# A Nanobody on 5-Hydroxyisourate Hydrolase: Matching a Surface of Mixed Chemistry

The target is 5-hydroxyisourate hydrolase, an enzyme of urate breakdown. The site considered here poses a mixed problem: greasy strand residues lie beside histidines, charges of both signs and a polar loop. A binder must cover the first without leaving the others unsatisfied.

Target sequence: MKKTASLLMLTTLAFAPAAFSAPAGTLSVHILDQQTGMPPSDVTVTLEKQQQDKWTPIASGKTDHDGRIKSLYPEDQDMQPGVYKVAFKTADYFHGKKLDSFFPEIPVLFTVTRTNEKLHIPLLLSQYGYSTYKGS

The binder is a nanobody, numbered sequentially along the chain shown.

Starting nanobody: DVQLVESGGGLVQAGGSLGLSCAASGTDIIFILMGWYRQAPGKQREMVATSLITGKLDYADSAKGRFTISRDNAKNTVYLQMNSLKPEDTAVYYCNYYYDSADEPSKGYWGQGTQVTVSS

Predicted starting complex, target first:
Amino acid sequence: MKKTASLLMLTTLAFAPAAFSAPAGTLSVHILDQQTGMPPSDVTVTLEKQQQDKWTPIASGKTDHDGRIKSLYPEDQDMQPGVYKVAFKTADYFHGKKLDSFFPEIPVLFTVTRTNEKLHIPLLLSQYGYSTYKGS
Amino acid sequence: DVQLVESGGGLVQAGGSLGLSCAASGTDIIFILMGWYRQAPGKQREMVATSLITGKLDYADSAKGRFTISRDNAKNTVYLQMNSLKPEDTAVYYCNYYYDSADEPSKGYWGQGTQVTVSS
Repeated sequence: MKKTASLLMLTTLAFAPAAFSAPAGTLSVHILDQQTGMPPSDVTVTLEKQQQDKWTPIASGKTDHDGRIKSLYPEDQDMQPGVYKVAFKTADYFHGKKLDSFFPEIPVLFTVTRTNEKLHIPLLLSQYGYSTYKGS
Repeated sequence: DVQLVESGGGLVQAGGSLGLSCAASGTDIIFILMGWYRQAPGKQREMVATSLITGKLDYADSAKGRFTISRDNAKNTVYLQMNSLKPEDTAVYYCNYYYDSADEPSKGYWGQGTQVTVSS
């Protein structure tokens, strides 16, 4: 009858609250270099929001080892509905490889319709072309 | 575990044709990109052709007009028909399947490669 002590230890782990913190990671991006099949690191991506007739800077980040920015929108703020633009600063990536880039940057406009909607914007990248879509 | 199995490689004379295929097993993933890459000795791996789930096809300049990529999502299979082969097409050909989501690291899956040798 020493089996009851083990059950009590399991219940204390159920109250790890990190999964219930404030909304984080509402906007993520990813880049795949389609020419190599590998994700580029250290690519700068900027985020702006349209306010009236102007673009207001919101955030900037660099892609990690997996070609990703996990949370581009500031985690301590609610992401409000509106029109946003991410700009992938991809020219320096190709220039660092001694390759030309047709695009000085790649802007992607998208609409947010609900506060803190979780969004993912992938970029499939080449020197002279790209593809993007609403990610999951 | 996802496994990619390439087939169709071999030796062929210049001007000949060869068909490659690559099938994915062990997954229900619907891949965004299926593609073919190649690496010749002493060279970096390069794209040959890619097929997006949207139907968009991309070819390297060296492949345009000679190679045709196609995919069959129901079979999780990608094909490369290579015509008018040249000795400079000699390389190990790799298939690559790509999937990405917000919640997981990007997943690129590579086959082990199949040798294509084009004799003059």

On the target, Leu32 and Leu124 offer nonpolar surface, His30 and His120 can both pack and hydrogen-bond, and Asp66, Arg68 and Lys118 carry charge. The loop around Gln34 and Gly37 is polar. The starting binder meets the loop largely through its framework, CDR1 and CDR2, and the charged region through CDR3. Structures and effects alike are computed here, the effects being scored at the predicted interface, and none is measured.

## 1. I29Y/Y98H/A102M

I29Y/Y98H/A102M is predicted to render the binder much less potent at binding the target than the incumbent, here the starting design, which is kept. Ile29, in CDR1, has no steady target contact. In CDR3, Tyr98 hydrogen-bonds to target His30 and packs against His30, Leu32 and Leu124, while Ala102 packs on His120 and pairs backbone to backbone with Ser136. The edited binder settles into no dependable pose, so its contacts cannot show which edit does the harm.

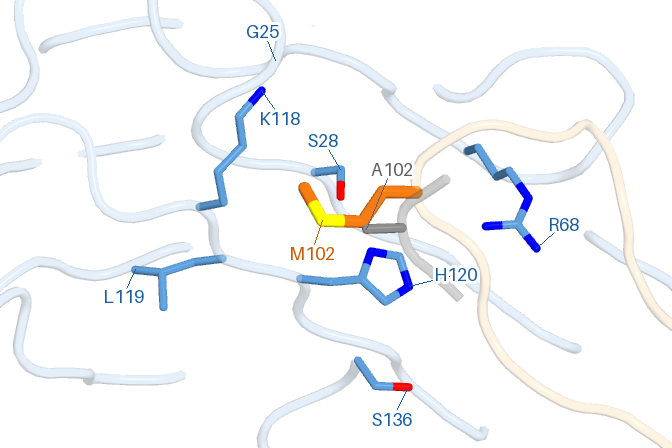
Close-up of A102M, with the old side chain gray, the new one orange and target residues, including Lys118, Leu119, His120 and Ser136, blue. These views use one predicted model apiece and draw its polar contacts as dashes; the text counts only contacts that most of the models share.

## 2. L33H/D100Y/E104Q

Tagged L33H/D100Y/E104Q, the binder is now expected to bind the target far less readily, and the incumbent stays. In the incumbent, CDR1 Leu33 packs on target Gln34. CDR3 Asp100 forms a salt bridge with Arg68 and also engages His30 and His120, while Glu104 reaches Arg68 through its backbone. No trustworthy placement emerges for the edited side chains. Losing the negative charge of Asp100 opposite Arg68 is a plausible cause, but the three edits are not separated.

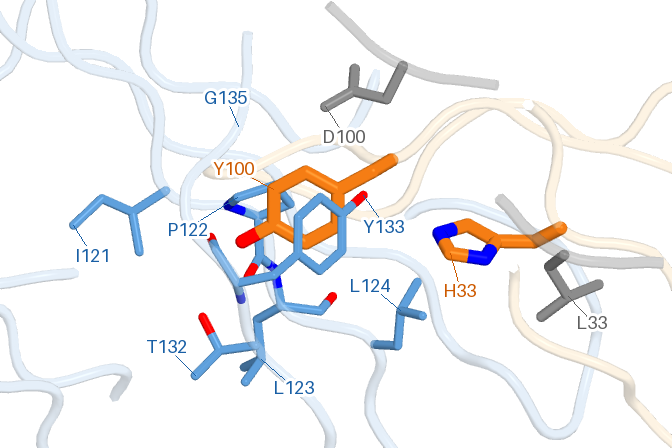
Close-up of D100Y and L33H, laid onto the earlier design's pose, with target residues including Leu124, Tyr133 and Gly135.

## 3. D58G/Y98T

Relative to the incumbent, still the starting design, D58G/Y98T greatly weakens the predicted association with the target. It is not carried forward. Asp58, in CDR2, hydrogen-bonds to target Gln34, and Tyr98 covers His30, Leu32 and Leu124. Glycine has no side chain to replace the first contact, and threonine has no aromatic ring to replace the second. Either loss could matter, though the model gives no reliable pose in which to weigh them.

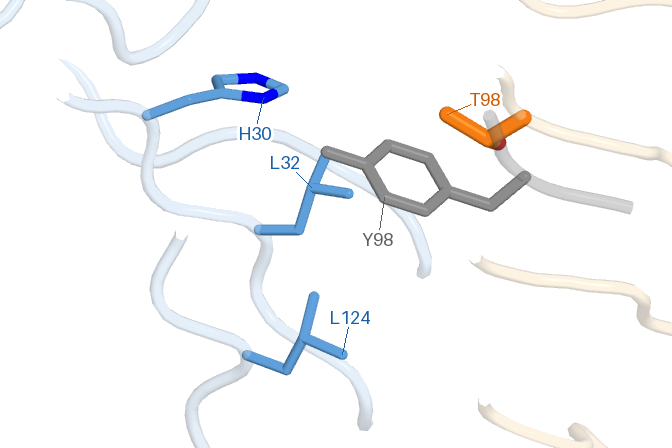
Close-up of Y98T, with target residues His30, Leu32 and Leu124.

## 4. L33Q/A102N

Re L33Q/A102N on this binder: it is modelled to bind the target much more loosely, so the incumbent remains. Both edits put a polar amide where a nonpolar side chain had been packing, Leu33 on target Gln34 and Ala102 on His120. That change in polarity may be unwelcome, but the new pose is too uncertain to confirm it or to divide the blame.

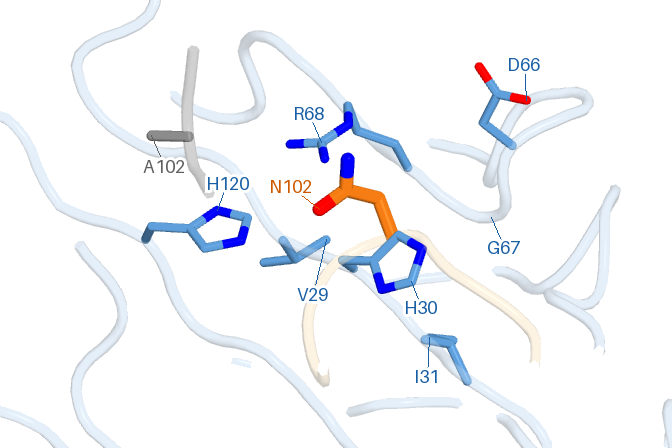
Close-up of A102N, laid onto the earlier design's pose, with target residues including His30, Arg68 and His120.

## 5. Y98H/G108N

Y98H/G108N is predicted to render the binder more potent at binding the target than the incumbent, and both edits are carried forward. His98 keeps its packing on target Leu32 but gives up Tyr98's contacts with His30 and Leu124. Gly108, also in CDR3, had no steady contact; Asn108 hydrogen-bonds to the backbone of Gly37. Nearby, Ser106 gains a hydrogen bond to Asp66. The added polar contacts may outweigh the lost packing, but the pair does not reveal each edit's share.

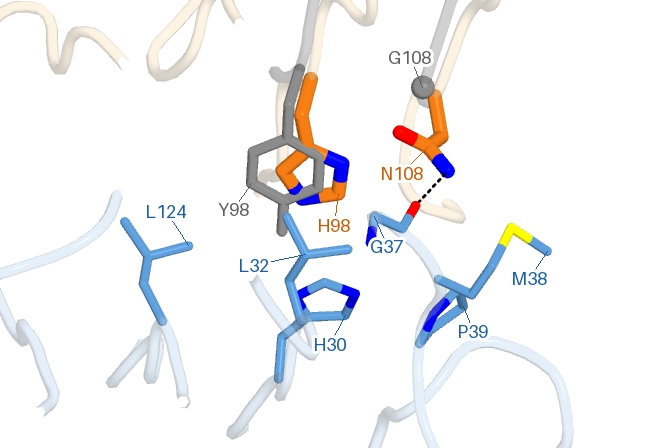
Close-up of Y98H and G108N, with target residues including His30, Leu32, Gly37 and Leu124.

## 6. K56N/S101F

Tagged K56N/S101F, the binder is now expected to bind the target far less readily, and the Y98H/G108N incumbent is retained. Lys56, in CDR2, only grazes target Ser131. Ser101, in CDR3, hydrogen-bonds to Arg68 through its backbone, so its side chain is not what makes that bond. Phenylalanine is much larger than serine and may crowd this spot, but the edited complex has no dependable pose to test the idea, and K56N is confounded with it.

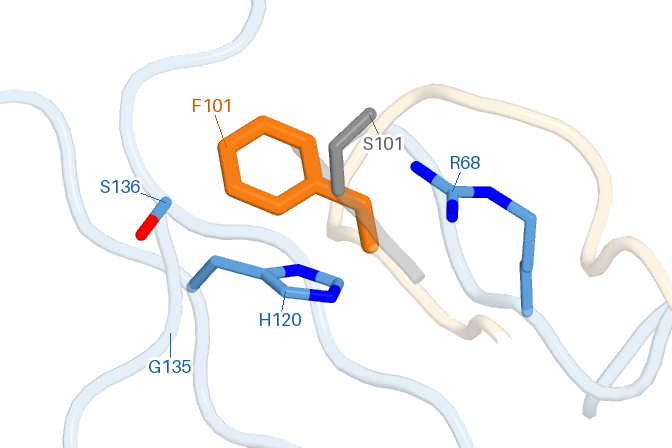
Close-up of S101F, laid onto the earlier design's pose, with target residues Arg68, His120, Gly135 and Ser136.

## 7. D58Q/Y99A/S106Q

Relative to the incumbent, D58Q/Y99A/S106Q greatly weakens the predicted association with the target, and none of the three is kept. Gln58 makes only slight contact with target Gln34 and Ser126, where Asp58 had a hydrogen bond. Ala99 loses Tyr99's marginal touch on Ser136. Gln106 loses Ser106's packing on His30 and its backbone and side-chain hydrogen bonds to Asp66. Asp100 gains contacts with His30 and Pro122, evidently not enough to compensate. The lost polar contacts probably contribute, in proportions unknown.

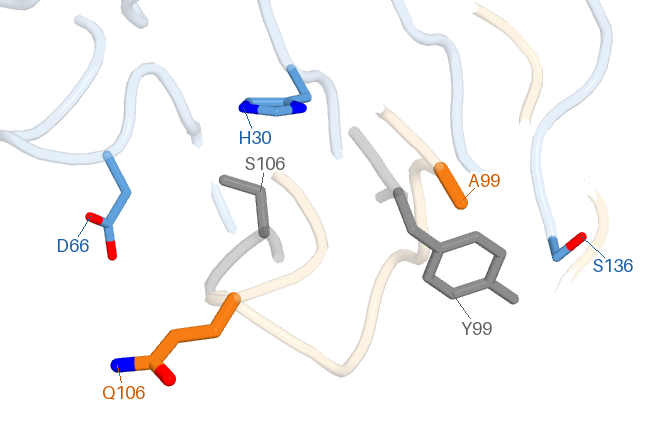
Close-up of S106Q and Y99A, with target residues His30, Asp66 and Ser136.

## 8. T50S/S101N

Re T50S/S101N on this binder: it is modelled to bind the target much more loosely, and the incumbent stands. Thr50, in CDR2, hydrogen-bonds to target Gln34; serine keeps the hydroxyl but is smaller. Asn101 replaces the serine whose backbone bonds to Arg68. Neither swap looks drastic on paper, and without a credible pose the contacts do not explain the size of the effect.

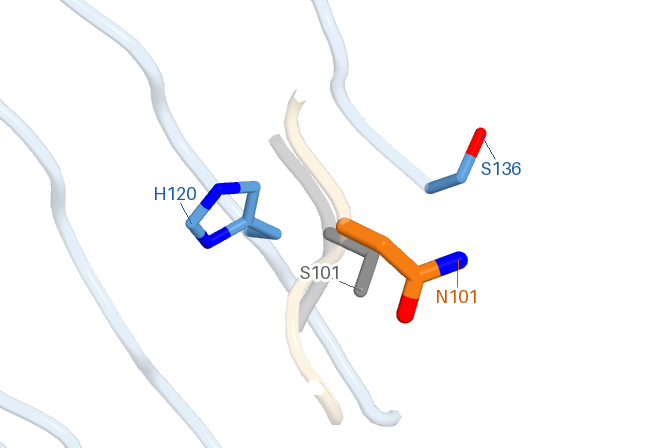
Close-up of S101N, with target residues His120 and Ser136.

## 9. I29Y

I29Y is predicted to render the binder more potent at binding the target than the incumbent, and it joins Y98H/G108N. Neither Ile29 nor Tyr29 steadily touches the target, so any benefit is indirect. Elsewhere on the binder, Leu33 now packs on target Leu32, Leu52 on Gln34 and Ile53 on Tyr133, while Ser106 loses its packing on His30. The new residue perhaps shifts how CDR1 and CDR2 rest on the surface.

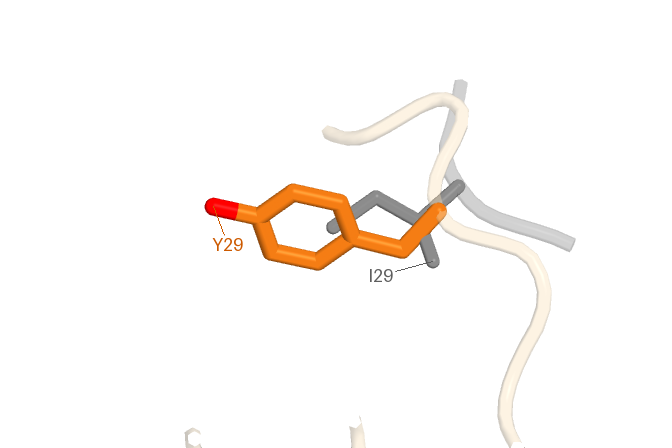
Close-up of I29Y, where no target residue is close enough to be drawn.

## 10. H98Y

Tagged H98Y, the binder is now expected to bind the target far less readily, so His98 stays. This single edit restores the original tyrosine. In the incumbent, His98 hydrogen-bonds to target His30 and packs on Leu32; Tyr98 does both and adds packing on His30 and Leu124. Its own contacts therefore do not explain the loss. The packing of Leu33, Leu52 and Ile53 gained with I29Y disappears, however, and the bulkier tyrosine may be what displaces it.

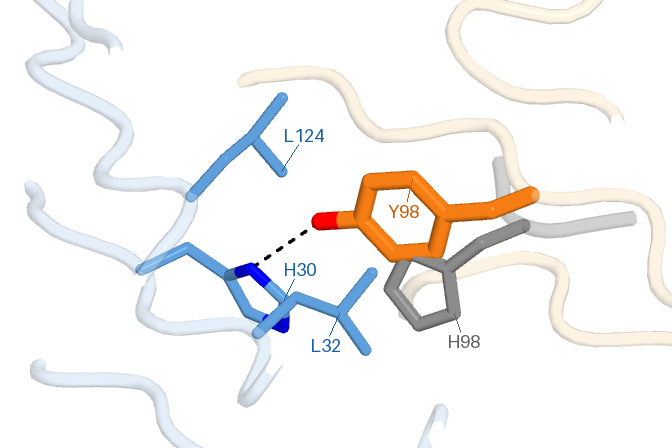
Close-up of H98Y, with target residues His30, Leu32 and Leu124.

## 11. I30R/F31Y/A102M

Relative to the incumbent, I30R/F31Y/A102M strengthens the predicted association with the target, and all three edits are adopted. Residues 30 and 31, in CDR1, have no steady target contact before or after. Met102 packs on target Lys118, Leu119, His120 and Ser136, where Ala102 had reached only His120. It keeps the backbone pairing with Ser136 but loses a backbone hydrogen bond to Arg68. The longer nonpolar side chain probably helps by covering more surface, though the CDR1 edits may contribute. A102M also appeared in step 1, in a different background and with the opposite outcome, so context matters.

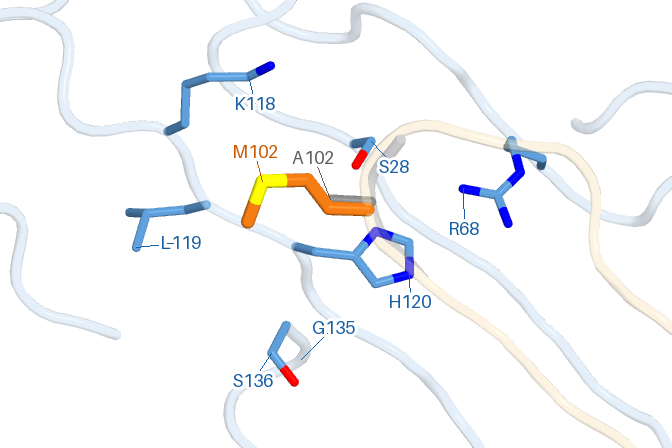
Close-up of A102M, with target residues including Arg68, Lys118, Leu119, His120 and Ser136.

## 12. E104Q/P105E/S106N

Re E104Q/P105E/S106N on this binder: it is modelled to bind the target about as tightly as the incumbent, which is kept. Gln104 preserves the backbone hydrogen bond to target Arg68. Glu105 gains a salt bridge with Lys70 but brings its negative charge close to Asp66. Asn106 still packs on His30, and its side chain hydrogen-bonds to His30, Arg68 and the backbone of Asp66. Ile32 loses its packing on Leu124. Gains and penalties may simply cancel.

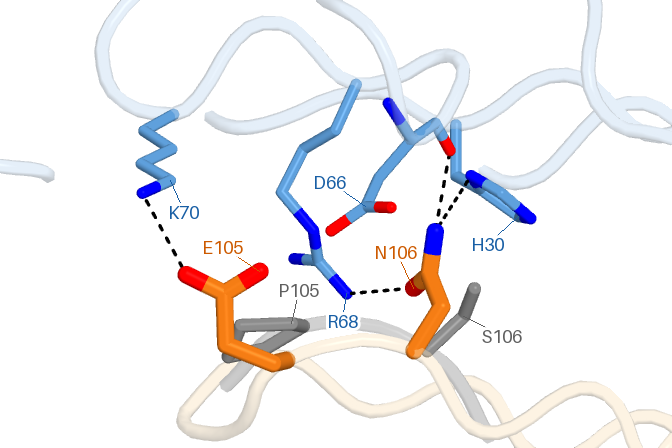
Close-up of S106N and P105E, with target residues His30, Asp66, Arg68 and Lys70.

## 13. L52R/M102L/P105G

L52R/M102L/P105G is predicted to render the binder much less potent at binding the target than the incumbent, and it is set aside. Leu52, in CDR2, packs on target Gln34 and Leu124; arginine would bring a charge to that partly nonpolar contact, a likely liability. Met102 has its broad packing around His120, and Pro105 barely meets Asp66 and Arg68. The edited complex yields no firm pose, so the three effects cannot be told apart.

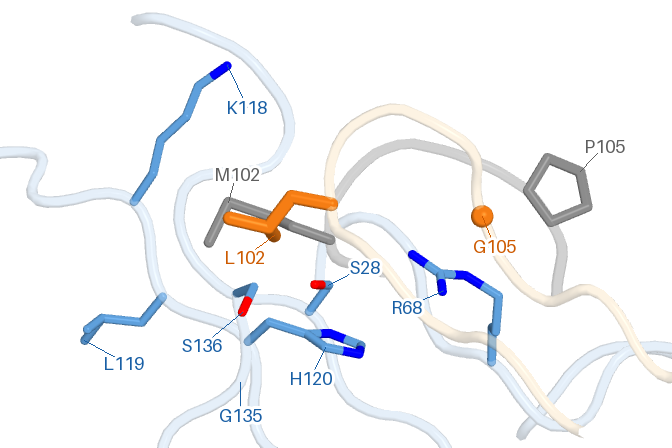
Close-up of M102L and P105G, with target residues including Arg68, Lys118, Leu119 and His120.

## 14. K56T

Tagged K56T, the binder is now expected to bind the target less readily, and Lys56 is retained. The drop is plain rather than large. Both lysine and threonine make only glancing contact with target Ser131, so the listed contacts do not account for the difference. Because the edit stands alone, the predicted preference for lysine over threonine does belong to this position.

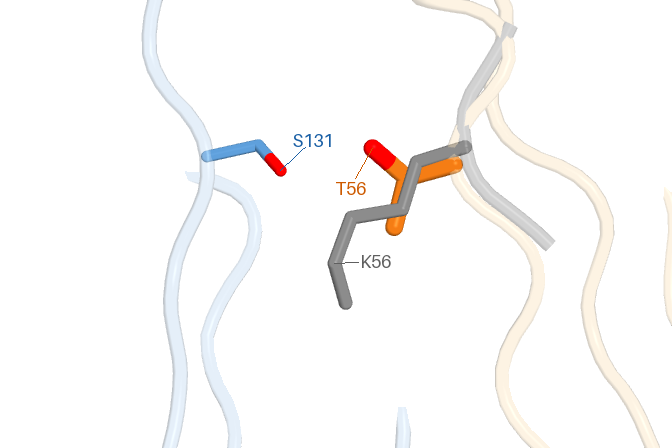
Close-up of K56T, with target residue Ser131.

## 15. D103P/P105G

Relative to the incumbent, D103P/P105G greatly weakens the predicted association with the target, and neither edit is kept. Asp103 forms a salt bridge with target Lys118; Pro103 has no charge and merely grazes Ser136. Gly105 retains only a faint touch on Arg68. Nearby, Glu104 loses its backbone bond to Arg68, and Ser106 loses both its bonds to Asp66. Loss of the charge pair is a reasonable part of the explanation, but P105G may share in it.

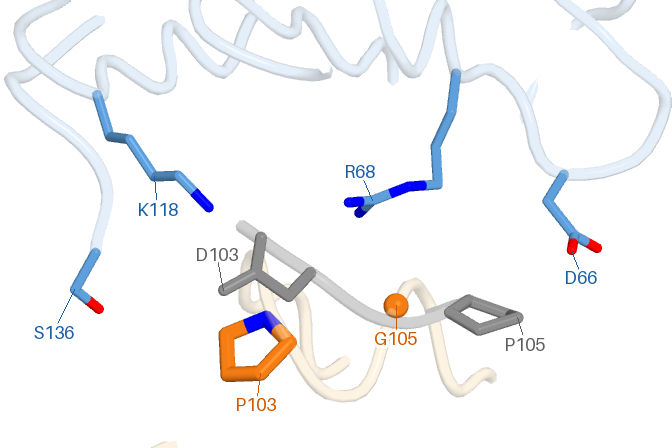
Close-up of P105G and D103P, with target residues Asp66, Arg68, Lys118 and Ser136.

## What this target wants from a binder

The overall best is the design reached at step 11, carrying I29Y/I30R/F31Y/Y98H/A102M/G108N. It is predicted to bind far better than the starting nanobody.

Best design: DVQLVESGGGLVQAGGSLGLSCAASGTDYRYILMGWYRQAPGKQREMVATSLITGKLDYADSAKGRFTISRDNAKNTVYLQMNSLKPEDTAVYYCNYHYDSMDEPSKNYWGQGTQVTVSS

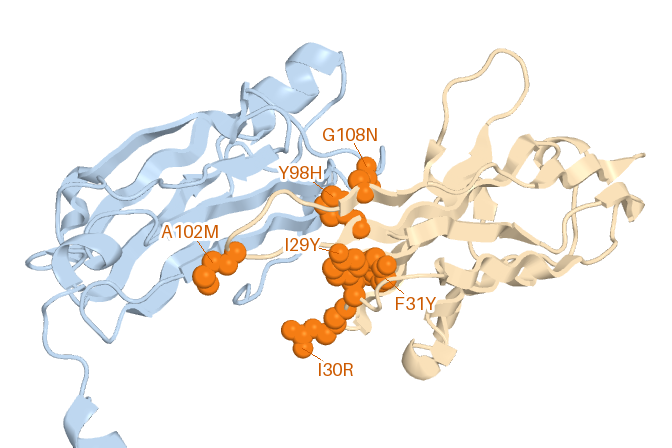
The whole complex, target pale blue and binder pale orange, with side chains that differ from the start shown as orange spheres.

The predictions favor a CDR3 that answers each part of the surface in kind. Acids at 100 and 103 face target Arg68 and Lys118, and edits that remove either charge accompany large losses, though always with other changes. At 98, histidine is favored over tyrosine in the improved background, the clearest single-residue lesson here. At 102, methionine offers broad nonpolar cover around His120, but its value depends on context. A small polar residue at 106 suits Asp66: serine and asparagine both keep contact there, while glutamine loses it. Asn108 adds a bond to the Gly37 backbone.

Around the Gln34 loop, the predictions favor keeping Thr50 and Asp58 for hydrogen bonding, and nonpolar residues at 33 and 52 for packing. Tyr29 and Lys56 are favored despite little or no direct contact, a reminder that contacts alone do not tell the whole story.

What to avoid, more tentatively because these edits came in combinations, is polar replacement at 33, charge at 52, larger residues at 101 and glycine at 105.